The target is a protein adenylyltransferase.

Target sequence: MRRDAALKILREHKQELEGRYGVTRLGIFGSVARDEAAEDSDVDVVVEMAPDLFGRASLKEELETILGAKVDLVRYWRRMNHYLKRRIDMEAHYV

Starting nanobody binder, numbered sequentially along the chain: QVKLEESGGGLVQAGRSLRLSCAASEHLSSLLLMGWFRQAPGKERESVAVIVIRSGSTSYADSVKGRFTISRDNAKKTLYLQMNSLKPEDTAVYYCAALRPGYTRDLSWGQGTQVTVSS

Co-folded model of the target and the binder:
Amino acid sequence: MRRDAALKILREHKQELEGRYGVTRLGIFGSVARDEAAEDSDVDVVVEMAPDLFGRASLKEELETILGAKVDLVRYWRRMNHYLKRRIDMEAHYV
Amino acid sequence: QVKLEESGGGLVQAGRSLRLSCAASEHLSSLLLMGWFRQAPGKERESVAVIVIRSGSTSYADSVKGRFTISRDNAKKTLYLQMNSLKPEDTAVYYCAALRPGYTRDLSWGQGTQVTVSS
């Protein structure tokens, strides 16, 4: 999936996702964000939201439907894995 | 609305195991997610474990990882929670929950089953 296509889809659904799941930021990172992804690559999605195990599972399923691709969903928070946090800080494109 | 009925709660000694069951009124394949929540006296209900029905993917709260296992038996329309190495802080009412497709937050809930872990 191309970066701009993913961002457009996420932008179009952002308001619904914010209302339904309490998402305060929504973005992509990884190979799609670098525009280096293969057509069938997973999409790395980053969100800011309160801890919510059920909500994150539901959000991941909804994101896979609207993007038409597998999604690796990551919640951004201050004590997350240091290497992953650094990658997101450098690469993420937020909508 | 799917009907959910929990069973298997009781009084157990710390370090022991218990298995909870949740019987559903319909085939599990009609559901998007199922999971277990718990609520201790004076505390907010918290999610413990979730399973995505279609894929079988599971997730757990940090407080129970490595000790609890969520599973299901589609033929019996039943969700399970295997609870190993129980601790007094696991004492709570445990609730089964389900979410239908449609990406709403309208969960169906069971009535709950009490788990009490003595030291």

All structures and binding effects described here are computed, not measured.

## Trial 1

The binder takes two mutations, L to N at position 33 and Y to H at position 103. In CDR1, L33 rests against target F54, A57 and S58. In CDR3, Y103 contacts target R20 and E62, hydrogen-bonds to T65 and makes a backbone hydrogen bond to R20. In the mutant, predicted binding is greatly diminished, and the starting design remains the baseline. No reliable complex emerges. Loss of nonpolar surface may be responsible, but the two effects cannot be separated.

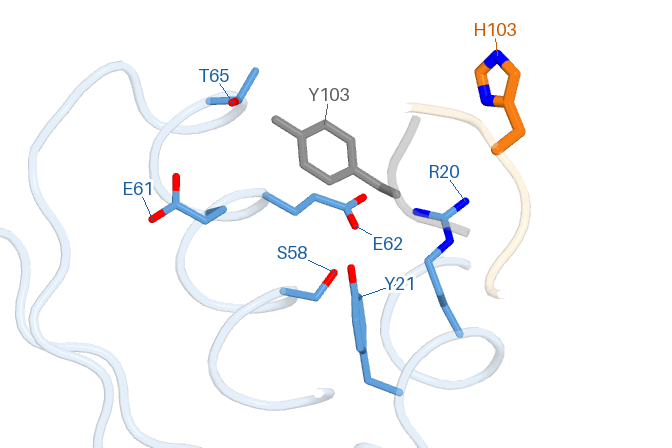
Y to H at position 103, overlaid on the baseline pose, with the old side chain gray, the new one orange and target R20, Y21, S58, E61, E62 and T65 blue. Throughout, dashed lines are the polar contacts of just the one model drawn; the text follows the consensus of the predictions, so the two can differ.

## Trial 2

The mutation is R to A at position 54 in CDR2, where arginine forms salt bridges with target E61 and E64. In essence, it moves predicted binding neither way and is not kept. Alanine has no stable partner, while binder L99 gains contact with target F54. The salt bridges appear dispensable, perhaps because water competes for these charges.

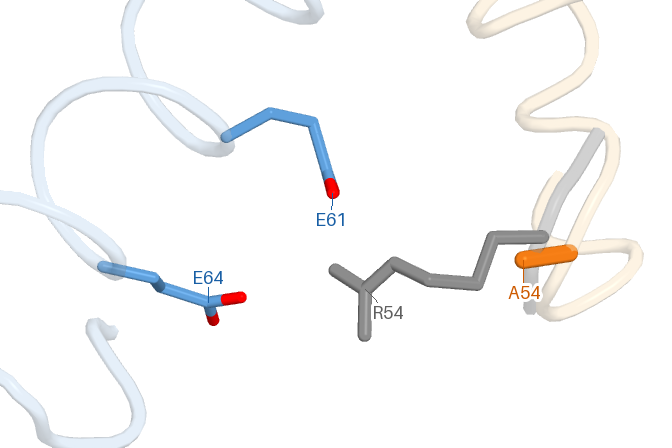
R to A at position 54, with target E61 and E64.

## Trial 3

L to W at position 33 is paired with Y to F at position 103. The leucine contacts target F54, A57 and S58, and the tyrosine target R20, E62 and T65. In short, much weaker binding is expected, and both are discarded. The binder cannot be placed with confidence. Tryptophan may be too large for the space against the target helix.

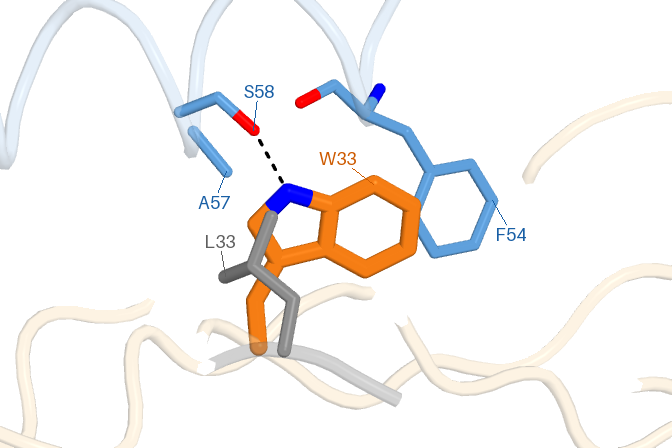
L to W at position 33, with target F54, A57 and S58.

## Trial 4

L to M at position 107 alters a CDR3 residue lying against target F54. Predicted binding is preserved in this mutant, and the baseline stands. Methionine keeps the contact, although binder R54 loses its salt bridge to target E64. A flexible nonpolar side chain of similar size seems an adequate substitute.

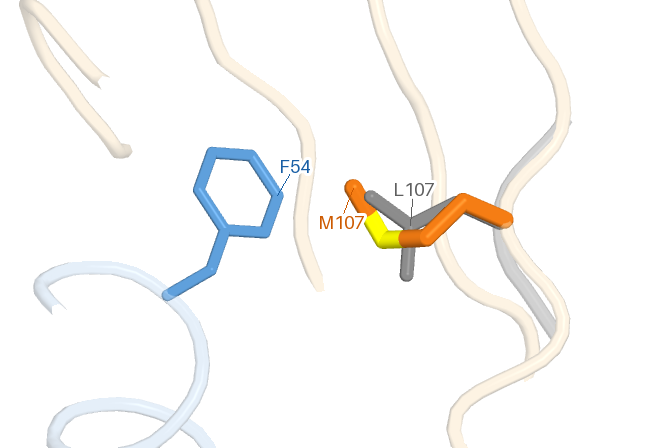
L to M at position 107, with target F54.

## Trial 5

M to W at position 34 accompanies R to W at position 105. Binder M34 only grazes target F54. In CDR3, R105 lies against target R20 and Y21, hydrogen-bonds to the R20 backbone and forms a salt bridge with target D52. Together, the mutations push predicted binding downward and are dropped.

Binder W34 remains peripheral, while W105 contacts target R20, S58 and E62 without arginine's polar bonds. Binder V50 also loses contact with target A57, binder R54 its bridge to target E64, and binder Y103 its backbone bond to target R20. The added bulk may shift the whole interface.

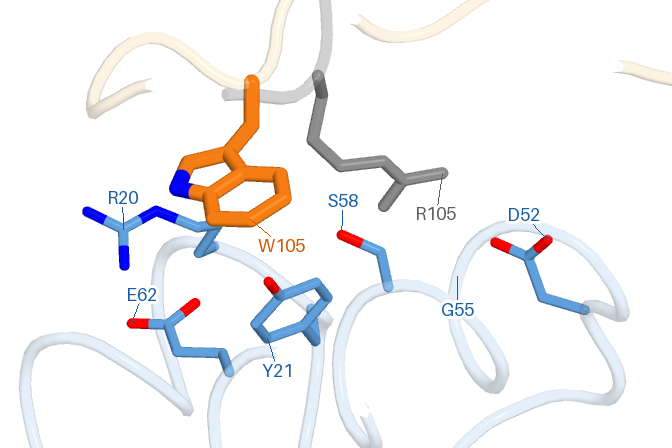
R to W at position 105, with target R20, Y21, D52, G55, S58 and E62.

## Trial 6

S to W at position 59 is combined with R to Y at position 105. In CDR2, S59 touches only target L53, while binder R105 engages target R20, Y21 and D52. In brief, the prediction is better binding, and this pair enters the baseline.

Binder W59 spans target L53, R56, A57 and K60. Binder Y105 contacts target R20, Y21, F54, G55 and S58 and hydrogen-bonds to the G55 backbone. Elsewhere, binder L99 meets target F54, binder L32 loosens from target E61, and binder R54 loses its bridge to target E64. Broader packing at either mutated site could explain the gain.

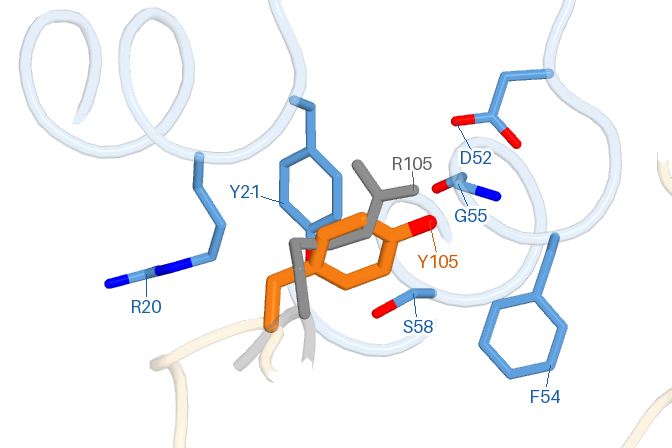
R to Y at position 105, with target R20, Y21, D52, F54, G55 and S58.

## Trial 7

Y to D at position 105 replaces the ring that contacts target R20, Y21, F54, G55 and S58. The mutant's computed binding is sharply diminished, so tyrosine stays. Aspartate scarcely reaches target R20, and binder W59 loses target R56. The short acid gives up both packing and a hydrogen bond, and may also be repelled by target D52.

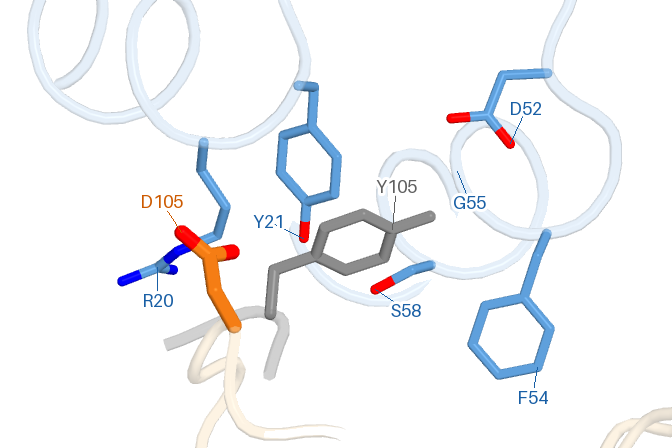
Y to D at position 105, with target R20, Y21, D52, F54, G55 and S58.

## Trial 8

W to S at position 59 restores the original residue where tryptophan covers target L53, R56, A57 and K60. Essentially, the reversion leaves predicted binding where it was, and the baseline retains W59. Serine touches only target L53, and binder L32 regains target E61. The gain in trial 6 therefore appears to come mainly from Y105, despite tryptophan's wide footprint.

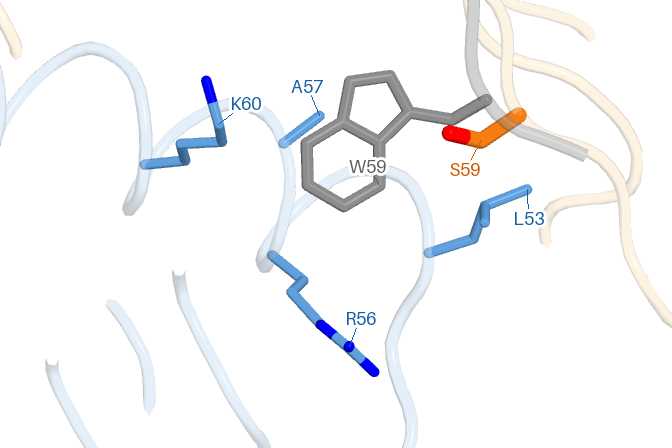
W to S at position 59, with target L53, R56, A57 and K60.

## Trial 9

Y to F at position 103 removes the hydroxyl from a residue that makes a backbone hydrogen bond to target R20. Put briefly, stronger binding is expected, and F103 joins the baseline. The backbone bond persists, so the contacts do not explain the gain. One possibility is that phenylalanine costs less to strip of water.

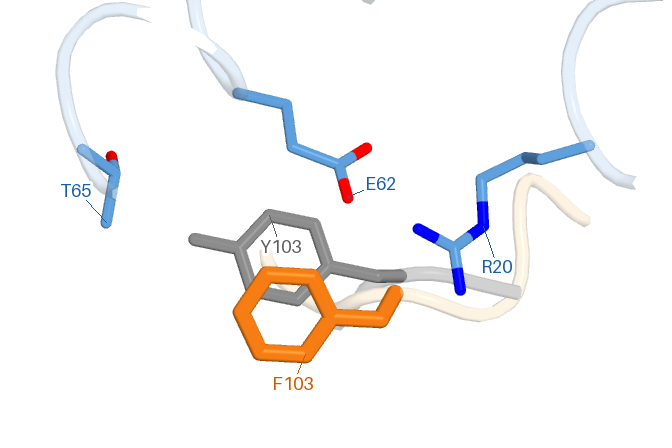
Y to F at position 103, with target R20, E62 and T65.

## Trial 10

F to E at position 103 puts an acid in place of the aromatic residue whose backbone bonds to target R20. Modelled binding of the mutant is greatly reduced, and F103 is retained. The backbone bond again survives, which points to the side chain. Glutamate may be poorly suited to a site near the acidic target E62.

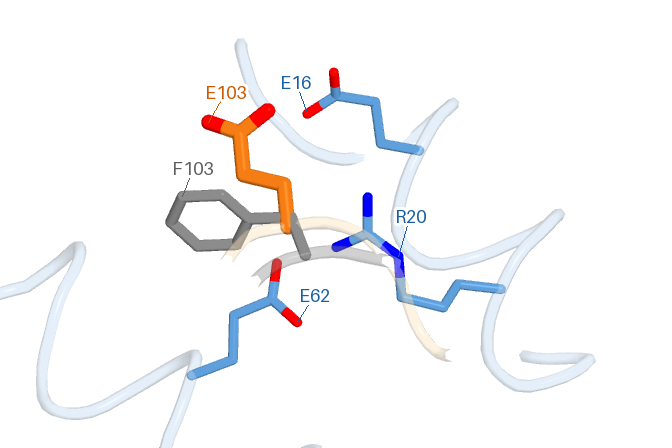
F to E at position 103, with target E16, R20 and E62.

## Trial 11

The mutations are F to P at position 103 and L to P at position 107. The old residues provide, respectively, the backbone bond to target R20 and contact with target F54. Overall, the pair drives predicted binding far downward and is not adopted. Both interactions persist and binder A97 gains target F54, but binder W59 loses target L53. These modest shifts explain little, although the prolines may distort CDR3.

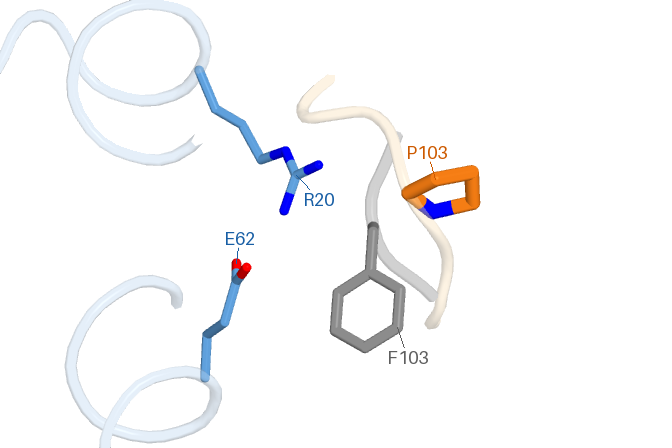
F to P at position 103, with target R20 and E62.

## Trial 12

L to N at position 32 is tested with Y to E at position 105. Binder L32 only brushes target E61, whereas Y105 contacts target R20, Y21, F54, G55 and S58. In summary, much poorer binding is predicted, leaving the baseline unchanged. Neither new residue holds a contact, though binder F103 gains target E61. The result resembles trial 7 and suggests that acids suit position 105 poorly, but N32 may contribute.

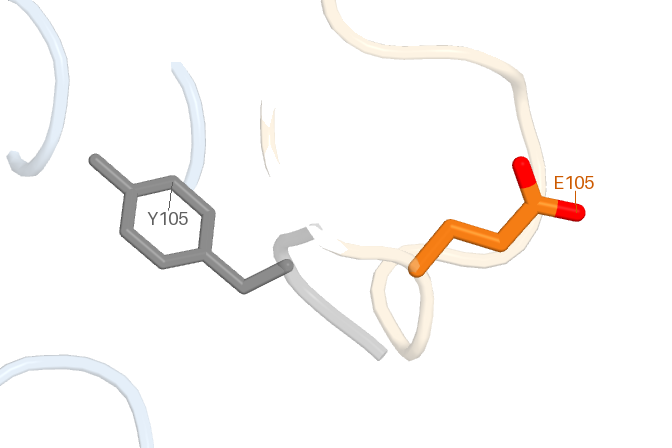
Y to E at position 105, with the baseline binder overlaid on the new pose and no target residue near enough to draw.

## Trial 13

A to F at position 97 is paired with Y to L at position 105. In CDR3, A97 makes marginal contact with target F54, while Y105 packs broadly and bonds to the target G55 backbone. The mutant shows greatly diminished predicted binding and is set aside. Its placement on the target is uncertain. Leucine cannot supply a side-chain hydrogen bond and phenylalanine may crowd the loop base, so either could be responsible.

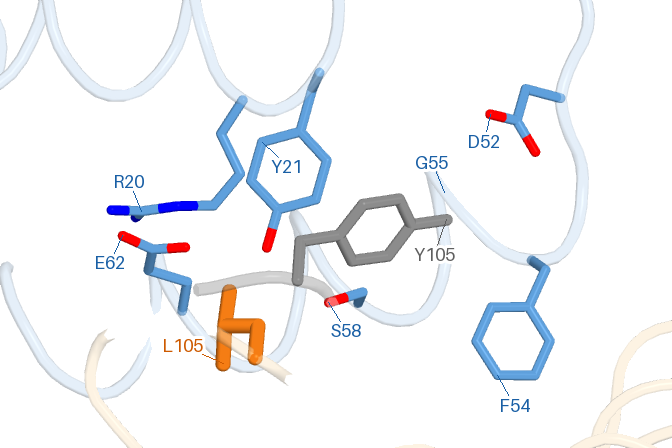
Y to L at position 105, overlaid on the baseline pose, with target R20, Y21, D52, F54, G55, S58 and E62.

## Trial 14

L to I at position 32 and A to L at position 98 alter residues that only skim target E61 and F54, respectively. In effect, they send computed binding steeply downward, and neither is kept. Binder I32 now rests on target E61, L98 remains marginal, and framework S47 gains a hydrogen bond to the target L53 backbone. These contacts do not account for the loss, which might reflect crowding within the binder.

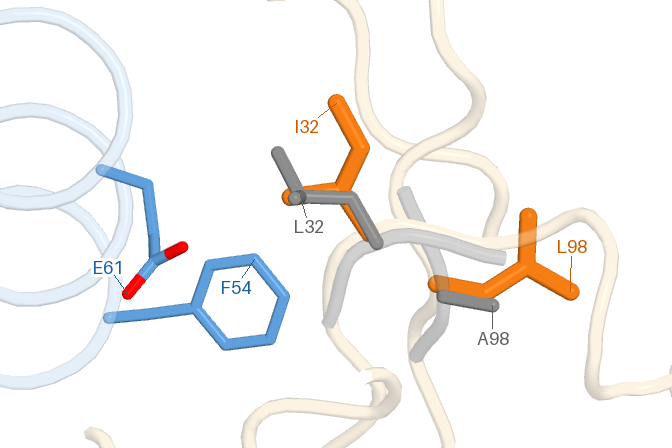
L to I at position 32 and A to L at position 98, with target F54 and E61.

## Trial 15

L to F at position 33 changes only the CDR1 residue seated against target F54, A57 and S58. In short, far weaker binding is predicted, and L33 stays. No dependable binding mode is found, as with the variants carrying asparagine or tryptophan here. This single mutation suggests that the site needs leucine's size and shape as well as its nonpolar character.

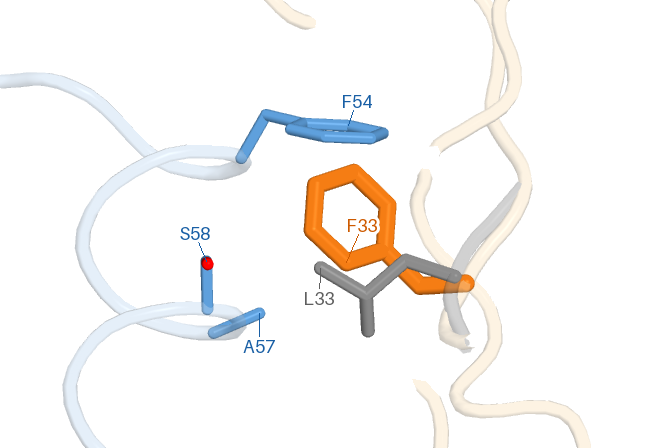
L to F at position 33, overlaid on the baseline pose, with target F54, A57 and S58.

## Trial 16

V to D at position 50 accompanies L to E at position 107. In CDR2, V50 contacts target L53, F54 and A57, and binder L107 also meets target F54. Expected binding is severely diminished in the mutant, which is discarded. The complex cannot be modelled reliably. Burying charges against this nonpolar patch is probably costly, though neither mutation is tested alone.

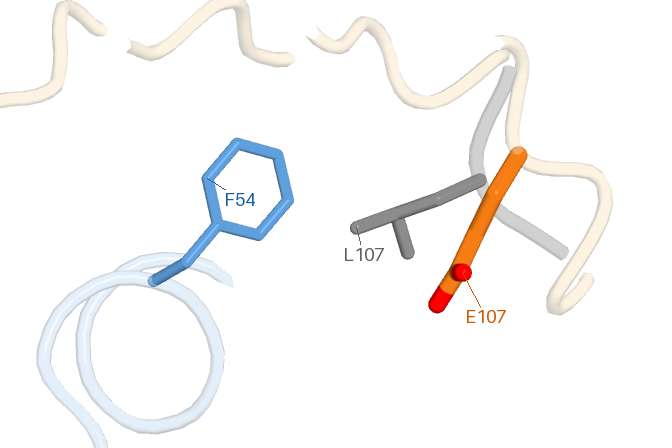
L to E at position 107, overlaid on the baseline pose, with target F54.

## Trial 17

T to S at position 104 is combined with Y to Q at position 105. Binder T104 lightly touches target R20, while Y105 contacts target R20, Y21, F54, G55 and S58 and bonds to the G55 backbone. Taken together, the mutations push predicted binding upward, and both enter the baseline.

Binder S104 has no persistent contact. Binder Q105 lies against target R20 and Y21 and hydrogen-bonds to target S58, while binder F103 gains packing against target R20 and E61. The smaller residues may let the loop settle more closely, but neither can be credited alone.

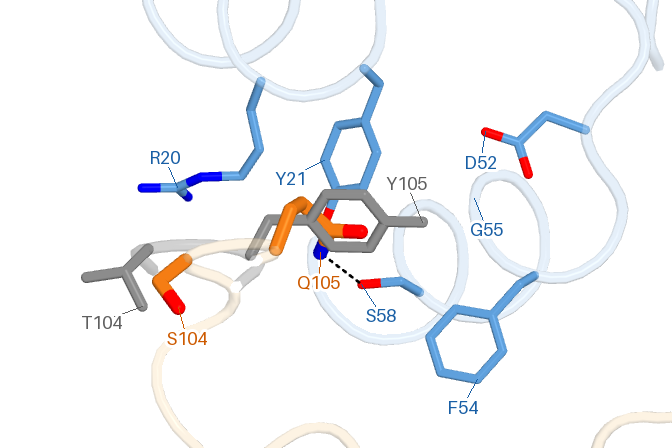
Y to Q at position 105 and T to S at position 104, with target R20, Y21, D52, F54, G55 and S58.

## Trial 18

L to I at position 107 moves the branch point of a side chain resting on target F54. In brief, the computed result is much worse binding, so L107 remains. Isoleucine still meets target F54, as binder A97 now does, but binder V50 loses target A57. Since methionine is tolerated in an earlier baseline, branching next to the backbone may be what disturbs the fit.

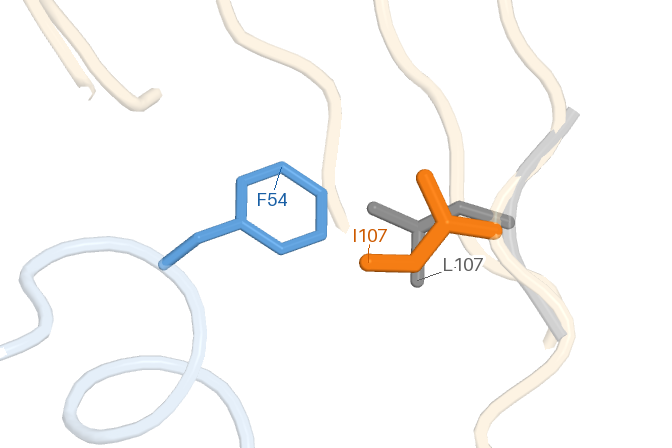
L to I at position 107, with target F54.

## Trial 19

Q to I at position 105 replaces the residue that contacts target R20 and Y21 and hydrogen-bonds to target S58. The mutant's predicted binding is greatly diminished, and Q105 is retained. Isoleucine keeps only target R20, while binder L32 gains target E61 and binder V50 loses target A57. The new side chain probably lacks the reach and polar tip shared by arginine, tyrosine and glutamine.

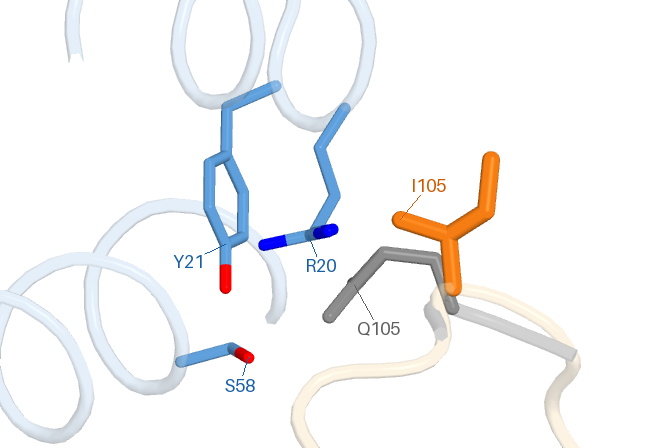
Q to I at position 105, with target R20, Y21 and S58.

## Final design and target preferences

The best design is the baseline from trial 17, which has a confidently modelled interface and is predicted to bind far better than the start. It carries S to W at position 59, Y to F at position 103, T to S at position 104 and R to Q at position 105.

Final sequence: QVKLEESGGGLVQAGRSLRLSCAASEHLSSLLLMGWFRQAPGKERESVAVIVIRSGSTWYADSVKGRFTISRDNAKKTLYLQMNSLKPEDTAVYYCAALRPGFSQDLSWGQGTQVTVSS

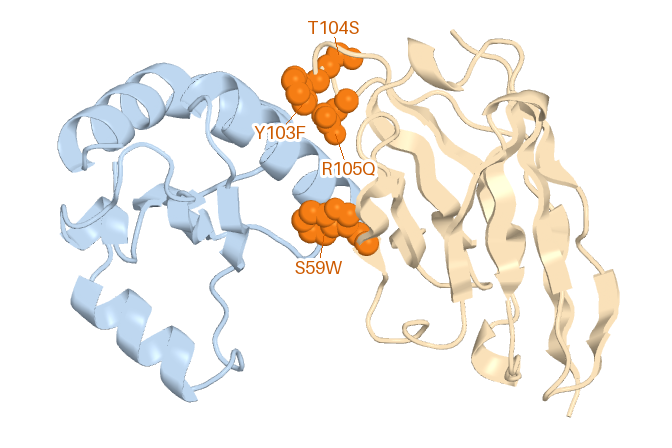
The final complex, with the target pale blue, the binder pale orange and side chains that differ from the start as orange spheres.

The predictions favor a closely fitted nonpolar surface around target L53, F54 and A57, supplied by binder L33, V50, L99 and L107 with framework F37 and S47. Leucine is preferred at position 33, and leucine or methionine at 107. Binder V52 contacts target E61 but is untested, while the tryptophan at 59 and the salt bridges from 54 appear optional.

Near target R20, Y21 and S58, the predictions favor phenylalanine at binder position 103 and a neutral side chain with a hydrogen-bonding tip at 105. Tyrosine serves there, and glutamine paired with S104 does better.

Single mutations argue against acids at 103 or 105, isoleucine at 105 or 107, and phenylalanine at 33. With less certainty, paired mutations also disfavor acids facing the nonpolar patch, prolines at 103 and 107, and added bulk at 34, 97 or 98.